The target, a lipocalin-like domain-containing protein from Flavobacterium: MKKLMYLFVALCLTTVASAQKLTEKDIQGTWKLASLEAGGMKIDVVAEKINLSPEQEAKMTPEMKQQMEAGMAQAMEMFKESYAYIDGKNLRQTMGPEEQKGTFVLANKDGKNIITLTKDDGTTEEITVSIVDKKLHLVQSGEGASADFTYTKQ

The starting design, an 80-residue minibinder: SKEDLKQLYQFLLDAFENGEIALAIGFNSMPKKFQEKMLRKIKEELEAEGVDPDEPVDEPPDYAVLFALFIAQFIRVIFS

Predicted starting complex, target first:
Amino acid sequence: MKKLMYLFVALCLTTVASAQKLTEKDIQGTWKLASLEAGGMKIDVVAEKINLSPEQEAKMTPEMKQQMEAGMAQAMEMFKESYAYIDGKNLRQTMGPEEQKGTFVLANKDGKNIITLTKDDGTTEEITVSIVDKKLHLVQSGEGASADFTYTKQ
Amino acid sequence: SKEDLKQLYQFLLDAFENGEIALAIGFNSMPKKFQEKMLRKIKEELEAEGVDPDEPVDEPPDYAVLFALFIAQFIRVIFS
Repeated sequence: MKKLMYLFVALCLTTVASAQKLTEKDIQGTWKLASLEAGGMKIDVVAEKINLSPEQEAKMTPEMKQQMEAGMAQAMEMFKESYAYIDGKNLRQTMGPEEQKGTFVLANKDGKNIITLTKDDGTTEEITVSIVDKKLHLVQSGEGASADFTYTKQ
Repeated sequence: SKEDLKQLYQFLLDAFENGEIALAIGFNSMPKKFQEKMLRKIKEELEAEGVDPDEPVDEPPDYAVLFALFIAQFIRVIFS
């Protein structure tokens, strides 16, 4: 029965997994940065390791690698001091001395949980939110670049 | 330092204009609009401090400092 097989395949395709629906309550708390992926870099705060892309690694001399290891250690101190604070409708993200904050509205749109953050200067940003294995994921985009922040609850 | 930030600016500008990766950092993997915003913000900071962004840097690069500054500037743009 070829028509029944195509119907089954079509049903499987239409059941593409959606992100878990979240409420404001689900995301409340103080969240500590566990990892960040952006610009071809993978920062693992728990392992205290920064991985560059293979392309970047191939272009480094041994002298550059040695100097950059010290820079990576310094950058890791900043990542260790990085949090997301969600309190009611307020979001504040910190990464060392850098900070973003504002008020948000959480909505589920086509199987994605999206925060619309209104920053202190009145501009807005859409942040894709999920909770997977008790970790909060915030995916932020700007100017076509994206950053995927993964947090653990404190 | 201001001189280190100037050196970062010149390396990133060279990477943006010529496609060469002098520091083996992920800058060239970023979208052009993000690269432009990052360059603009660094240039503005240098000019606000009275530093000519295009003045040559005579000292050899300190890649540890440049990498740490690059990360800080990247996060600043993400949060802006």

The site combines a methionine-rich hydrophobic surface, including target Met41, Met68, Phe79, Met95 and Phe149, with polar residues such as Gln93 and Glu98. The binder lays its fourth helix along this surface, while its third helix meets the target near Glu143. All structures and binding changes here are a computational model's predictions, not measurements.

The Phe34Met mutant, altered in the third helix, leaves predicted binding essentially unchanged. Methionine keeps the ring's contact with target Ala145 but releases Glu143, which forms a salt bridge with binder Lys37. The starting design remains the baseline, and only a predicted gain replaces it.

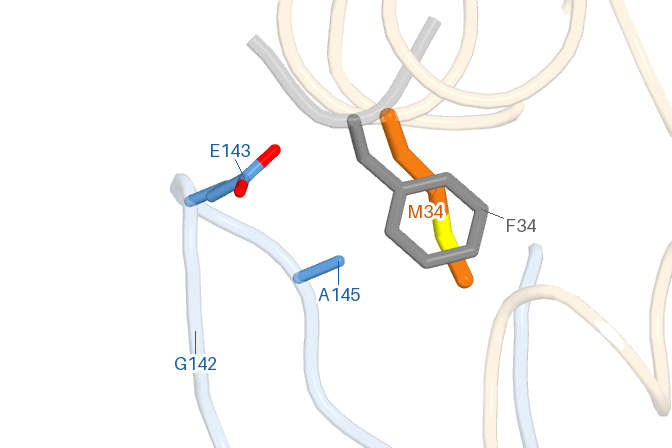
Phe34Met, with the old side chain gray, the new one orange, and target Gly142, Glu143 and Ala145 blue. Dashes in these pictures mark polar contacts in a single prediction; the discussion ignores those that don't recur across predictions.

Lys33Tyr/Lys37Tyr/Arg76Tyr is predicted to impair binding. The tyrosines lie against target Glu143 and Glu98, and binder Tyr33 hydrogen-bonds to the backbone of target Gly144. Each substitution, however, removes a positive charge beside a glutamate, which may outweigh the added contact.

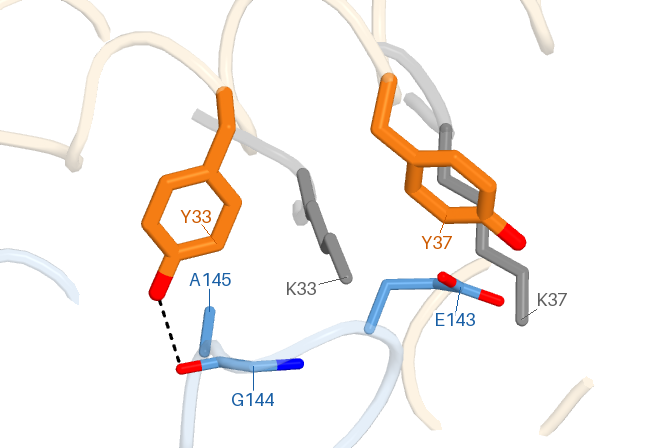
Lys33Tyr and Lys37Tyr beside target Glu143, Gly144 and Ala145.

Lys37His is neutral in the calculation. Histidine rests against target Glu143 as lysine does, and the other contacts persist.

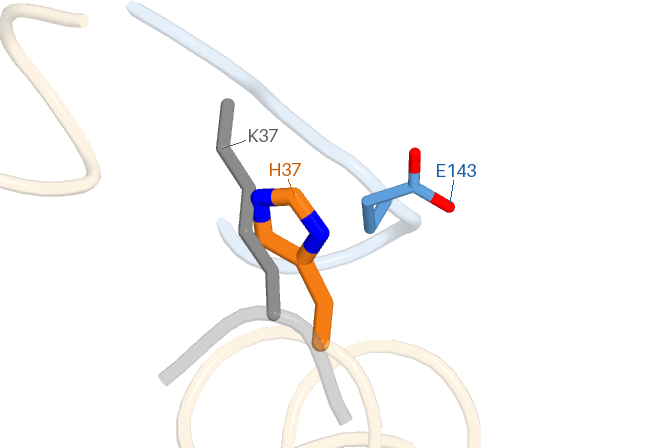
Lys37His beside target Glu143.

With Phe74Trp, in the fourth helix, predicted affinity holds steady. The larger ring reaches beyond target Ala38 to Leu36, Met41 and Ile43, so broader hydrophobic contact does not by itself ensure a predicted gain.

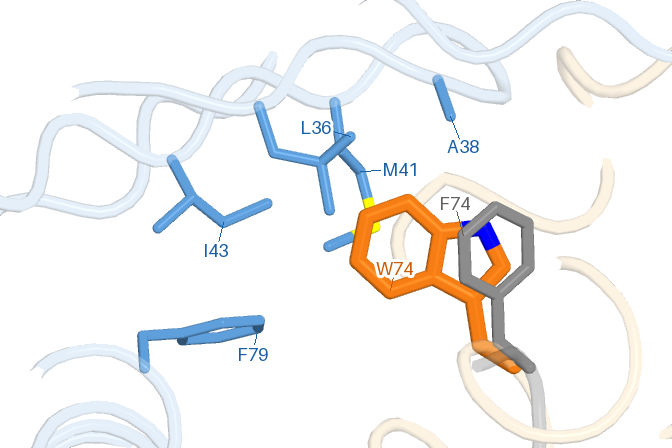
Phe74Trp among target Leu36, Ala38, Met41 and Ile43.

Ile71Val also has little effect on predicted binding. The shorter side chain stays against target Phe79 and trades Met41 for Ala75, apparently an even exchange of nonpolar partners.

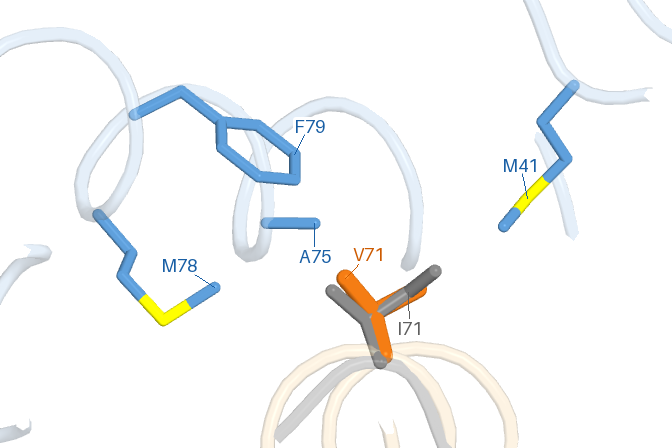
Ile71Val with target Met41, Ala75 and Phe79.

With Phe79Trp, at the end of the binder's fourth helix, predicted affinity increases. Tryptophan retains the contacts with target Gln93, Met95, Glu98, Glu99, Gln100 and Phe149, adds Thr94, and hydrogen-bonds through its backbone to Lys119. Neighboring binder Ile78 also settles against target Gln140 and Ser141, suggesting that the indole seats the helix end more fully. This mutant becomes the baseline.

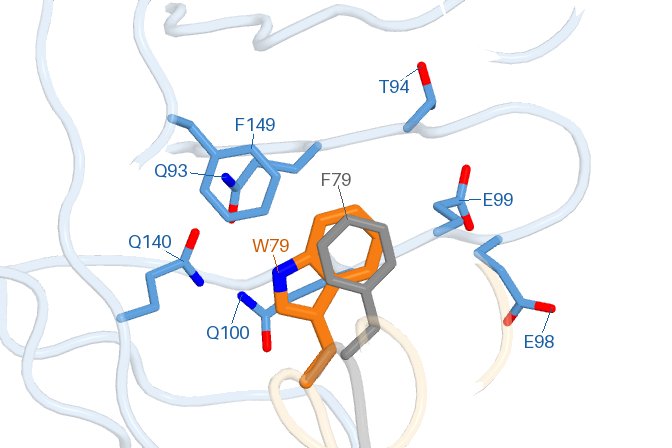
Phe79Trp among target Gln93, Thr94, Glu98, Gln100 and Phe149.

The calculation disfavors Pro61Ile/Ile71Asp/Ile75Leu. Binder position 61 loses a marginal loop contact with target Gln67, while leucine preserves the packing against target Met95 and Phe149. Aspartate places a charge against target Phe79, and the cost of stripping its water is a plausible cause, though not an isolated one.

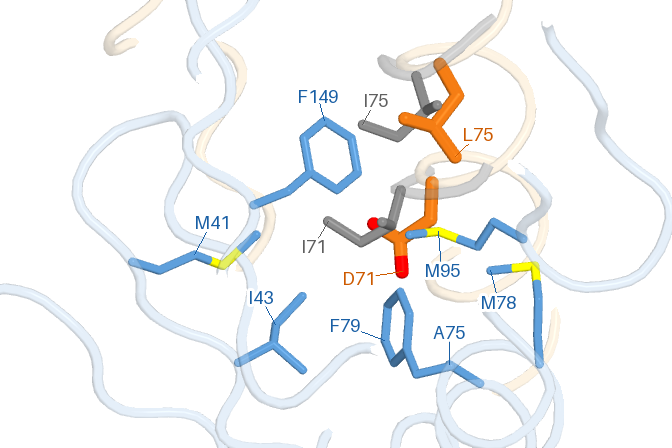
Ile71Asp and Ile75Leu with target Phe79, Met95 and Phe149.

Phe34Asn/Ile71Phe/Trp79Tyr brings a large predicted loss. Asparagine only grazes target Glu143 and Ala145, and tyrosine gives up target Thr94, Met95 and the hydrogen bond to Lys119. Phenylalanine adds contacts with target Met41 and Ile43, but the effects of the three substitutions cannot be separated.

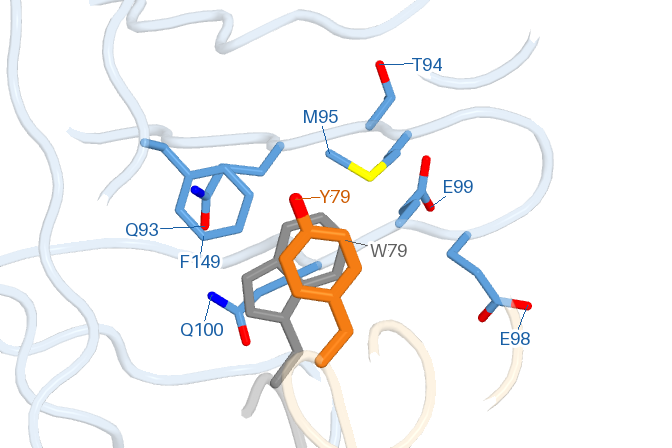
Trp79Tyr with target Gln93, Thr94, Met95 and Phe149.

Trp79Leu alone sharply reduces predicted binding. Leucine makes only glancing contact with target Gln93, Gln100 and Phe149, and the hydrogen bond to Lys119 disappears. Hydrophobic character seems insufficient here when the side chain cannot engage its surroundings.

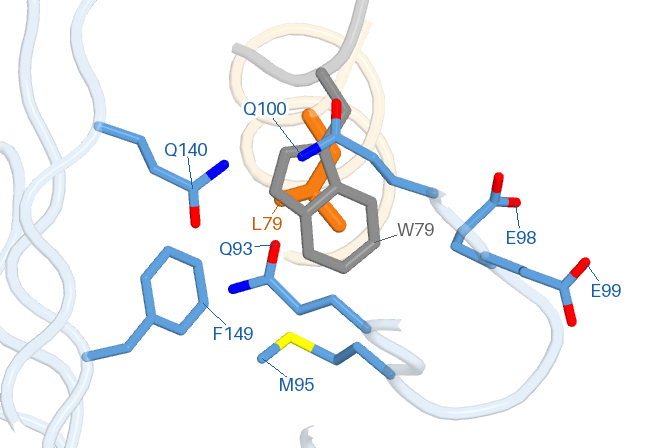
Trp79Leu with target Gln93, Gln100, Gln140 and Phe149.

Ile21Glu, in a binder loop, is predicted to improve binding. Isoleucine has no stable partner, whereas glutamate forms a salt bridge with target Lys59, taking over from binder Glu20. The new position may offer better geometry for the charge pair, and the substitution joins the baseline.

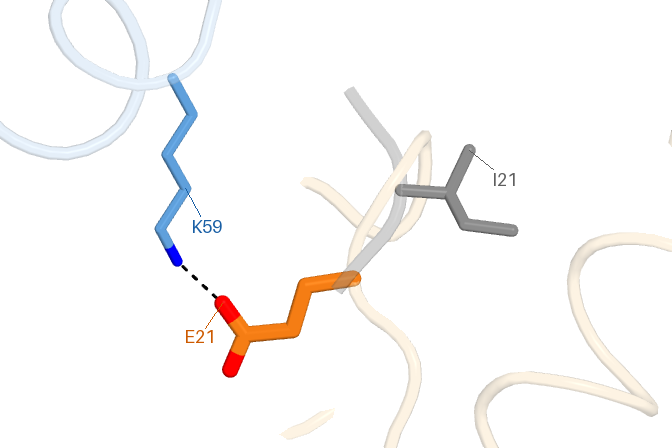
Ile21Glu beside target Lys59.

Met30Gln/Ala72Lys is favored by the calculation. Alanine touches only target Met78, while lysine also extends along Met95 and forms a salt bridge with Glu98. A hydrocarbon stem with a charged tip suits this boundary between nonpolar and acidic surface. Binder position 30 stays peripheral, although its contribution is not tested separately. Both substitutions are carried forward.

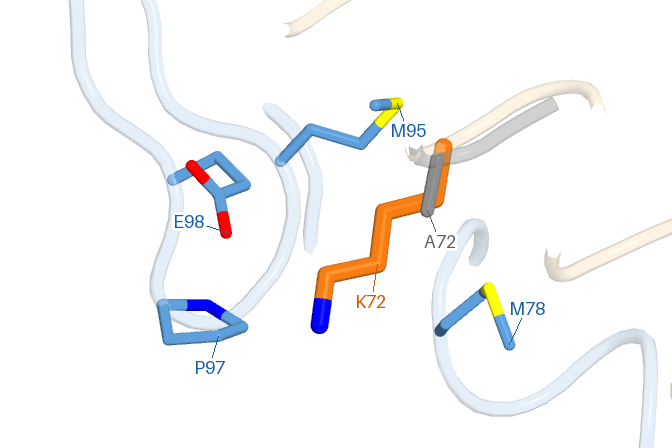
Ala72Lys with target Met78, Met95 and Glu98.

Predicted affinity decreases with Phe34Trp/Phe70Leu/Phe74Tyr. Tryptophan adds target Gly142, and tyrosine hydrogen-bonds to the backbone of target Ser146. These additions may fail to repay the contacts lost between binder position 70 and target Met41, and between binder Lys37 and target Glu143.

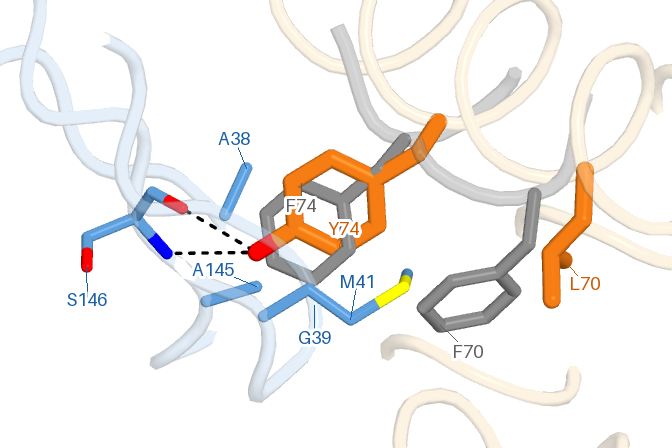
Phe74Tyr and Phe70Leu with target Ala38, Met41 and Ser146.

Ile25Val, in the second helix, leaves predicted binding about level. Valine keeps the contacts with target Glu55 and Gln56 and adds Lys59, so isoleucine's extra carbon appears dispensable.

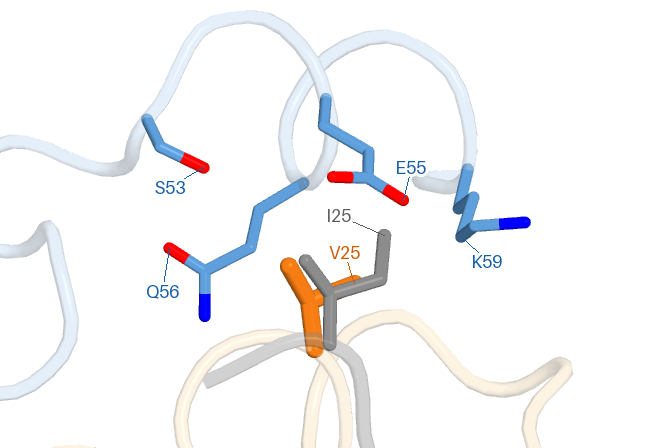
Ile25Val near target Glu55, Gln56 and Lys59.

The calculation is indifferent to Ala22Asp. This loop residue loses its backbone hydrogen bond to target Gln56 and its packing against Gln56 and Met60. The contacts do not explain why this is tolerated.

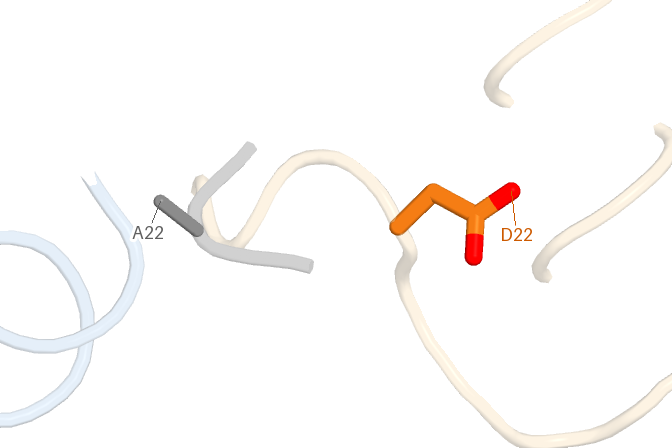
Ala22Asp, with the old binder laid onto the new pose and no target residue near enough to draw.

Tyr63His/Arg76Lys gives no clear predicted change. Histidine adds a hydrogen bond to target Gln67 and a contact with Met68, while lysine preserves arginine's salt bridge to target Glu98. Either cation appears to serve.

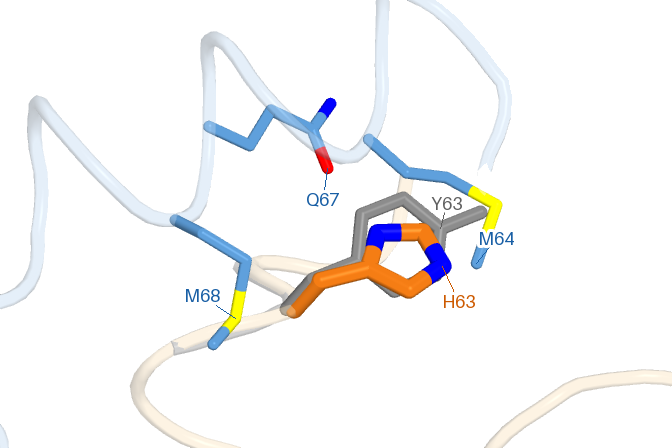
Tyr63His with target Met64, Gln67 and Met68.

Glu21Arg/Phe34Asn/Ala64Glu is strongly disfavored by the calculation. Arginine reverses the charge near target Lys59 and finds no lasting partner. Asparagine again loosens the packing at target Glu143, whose salt bridge to binder Lys37 breaks. Glutamate, replacing a small side chain against target Gly71, exchanges Met68 for Ala70. Any of these could contribute.

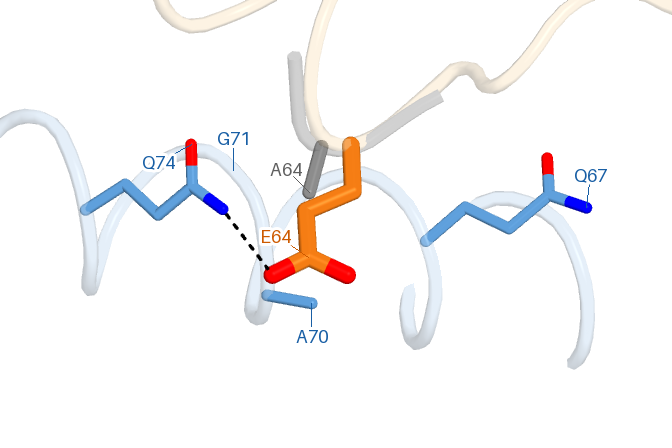
Ala64Glu near target Gln67, Ala70, Gly71 and Gln74, with the old binder laid onto the new pose.

For Lys33Arg/Phe70Leu, predicted affinity is much the same. Arginine turns a faint contact with target Glu143 into a salt bridge, and leucine this time keeps hold of target Met41. Packing lost at binder Ile71, Phe74 and Ile78 may offset the new charge pair.

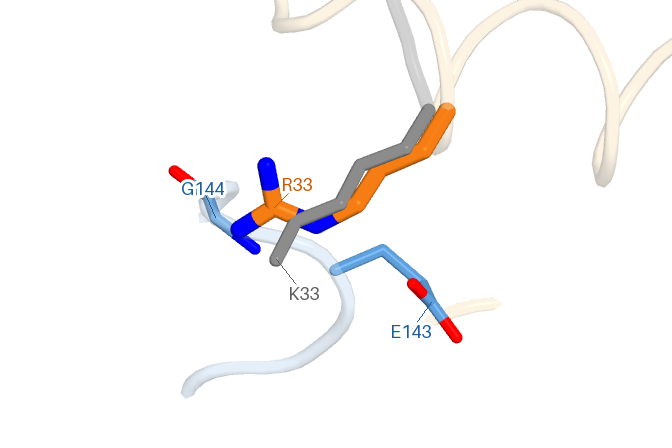
Lys33Arg beside target Glu143 and Gly144.

The Ile25Tyr/Trp79Gln mutant roughly matches the baseline in predicted binding. Binder position 25 moves from target Glu55 and Gln56 to Met41. Glutamine loses most of the indole's packing, but hydrogen-bonds to target Gln93 and keeps the backbone bond to Lys119. Polar anchoring may replace bulk here, unless the tyrosine is compensating.

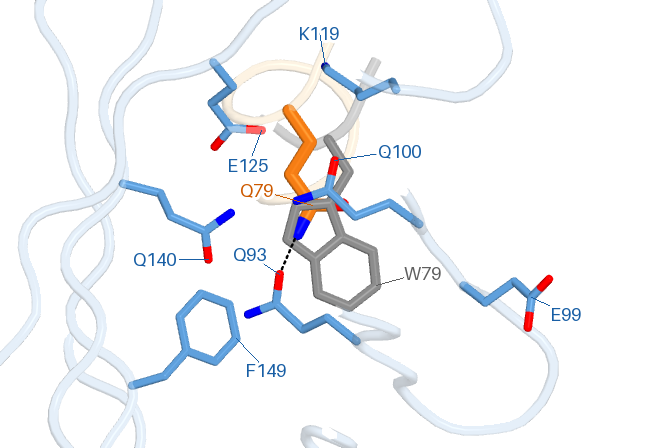
Trp79Gln with target Gln93, Gln100 and Lys119.

Glu20Pro/Ile25Tyr/Arg76Lys yields a predicted gain and becomes the baseline. Proline gives up a faint contact with target Lys59, tyrosine lies against target Ser53 and Glu55, and lysine maintains the salt bridge to target Glu98. Binder Ala22 and Leu23 now meet target Lys59, and the leucine's backbone hydrogen-bonds to target Gln56. Proline may organize this loop, but none of the three substitutions is tested alone.

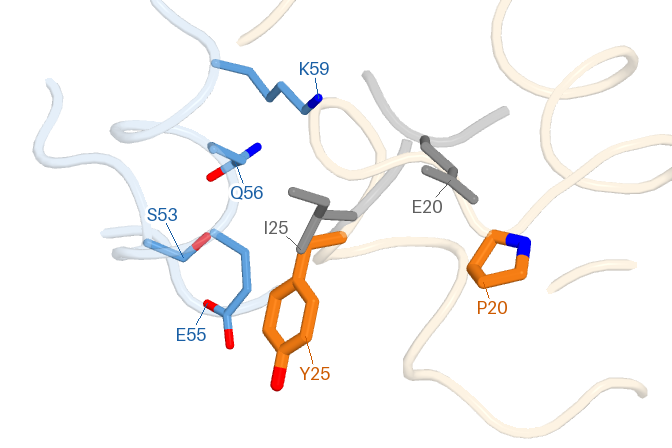
Ile25Tyr and Glu20Pro with target Ser53, Glu55, Gln56 and Lys59.

The best design overall combines Glu20Pro/Ile21Glu/Ile25Tyr/Met30Gln/Ala72Lys/Arg76Lys/Phe79Trp, for a large predicted gain over the start: SKEDLKQLYQFLLDAFENGPEALAYGFNSQPKKFQEKMLRKIKEELEAEGVDPDEPVDEPPDYAVLFALFIKQFIKVIWS

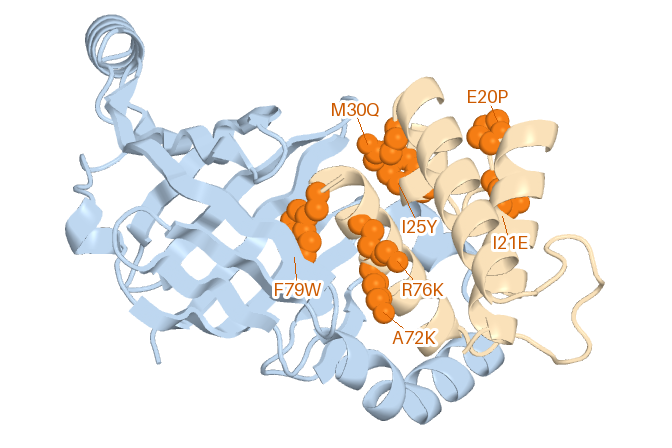
The final complex, with the target pale blue, the binder pale orange, and side chains that differ from the start as orange spheres.

Against this target, the predictions favor a helix with a nonpolar face: binder Phe67, Ile71, Phe74, Ile75 and Ile78, with small alanines at 64 and 68. Tryptophan is preferred at binder position 79. Glutamine, tolerated there alongside Ile25Tyr, shares its backbone hydrogen bond to target Lys119, which the disfavored leucine and tyrosine mutants lack.

Around this core, the calculation favors complementary charge, with binder Glu21 near target Lys59, cations at binder 72 and 76 near target Glu98, and binder Lys37 or a histidine near target Glu143. The preferred design also keeps hydrophobic Phe34 and combines Pro20 with Tyr25. The clearest substitution to avoid is leucine at binder position 79. On the evidence of combined mutants only, the predictions also discourage acidic residues at 64 or 71, asparagine at 34, charge reversal at 21, and wholesale replacement of the peripheral cations with tyrosine.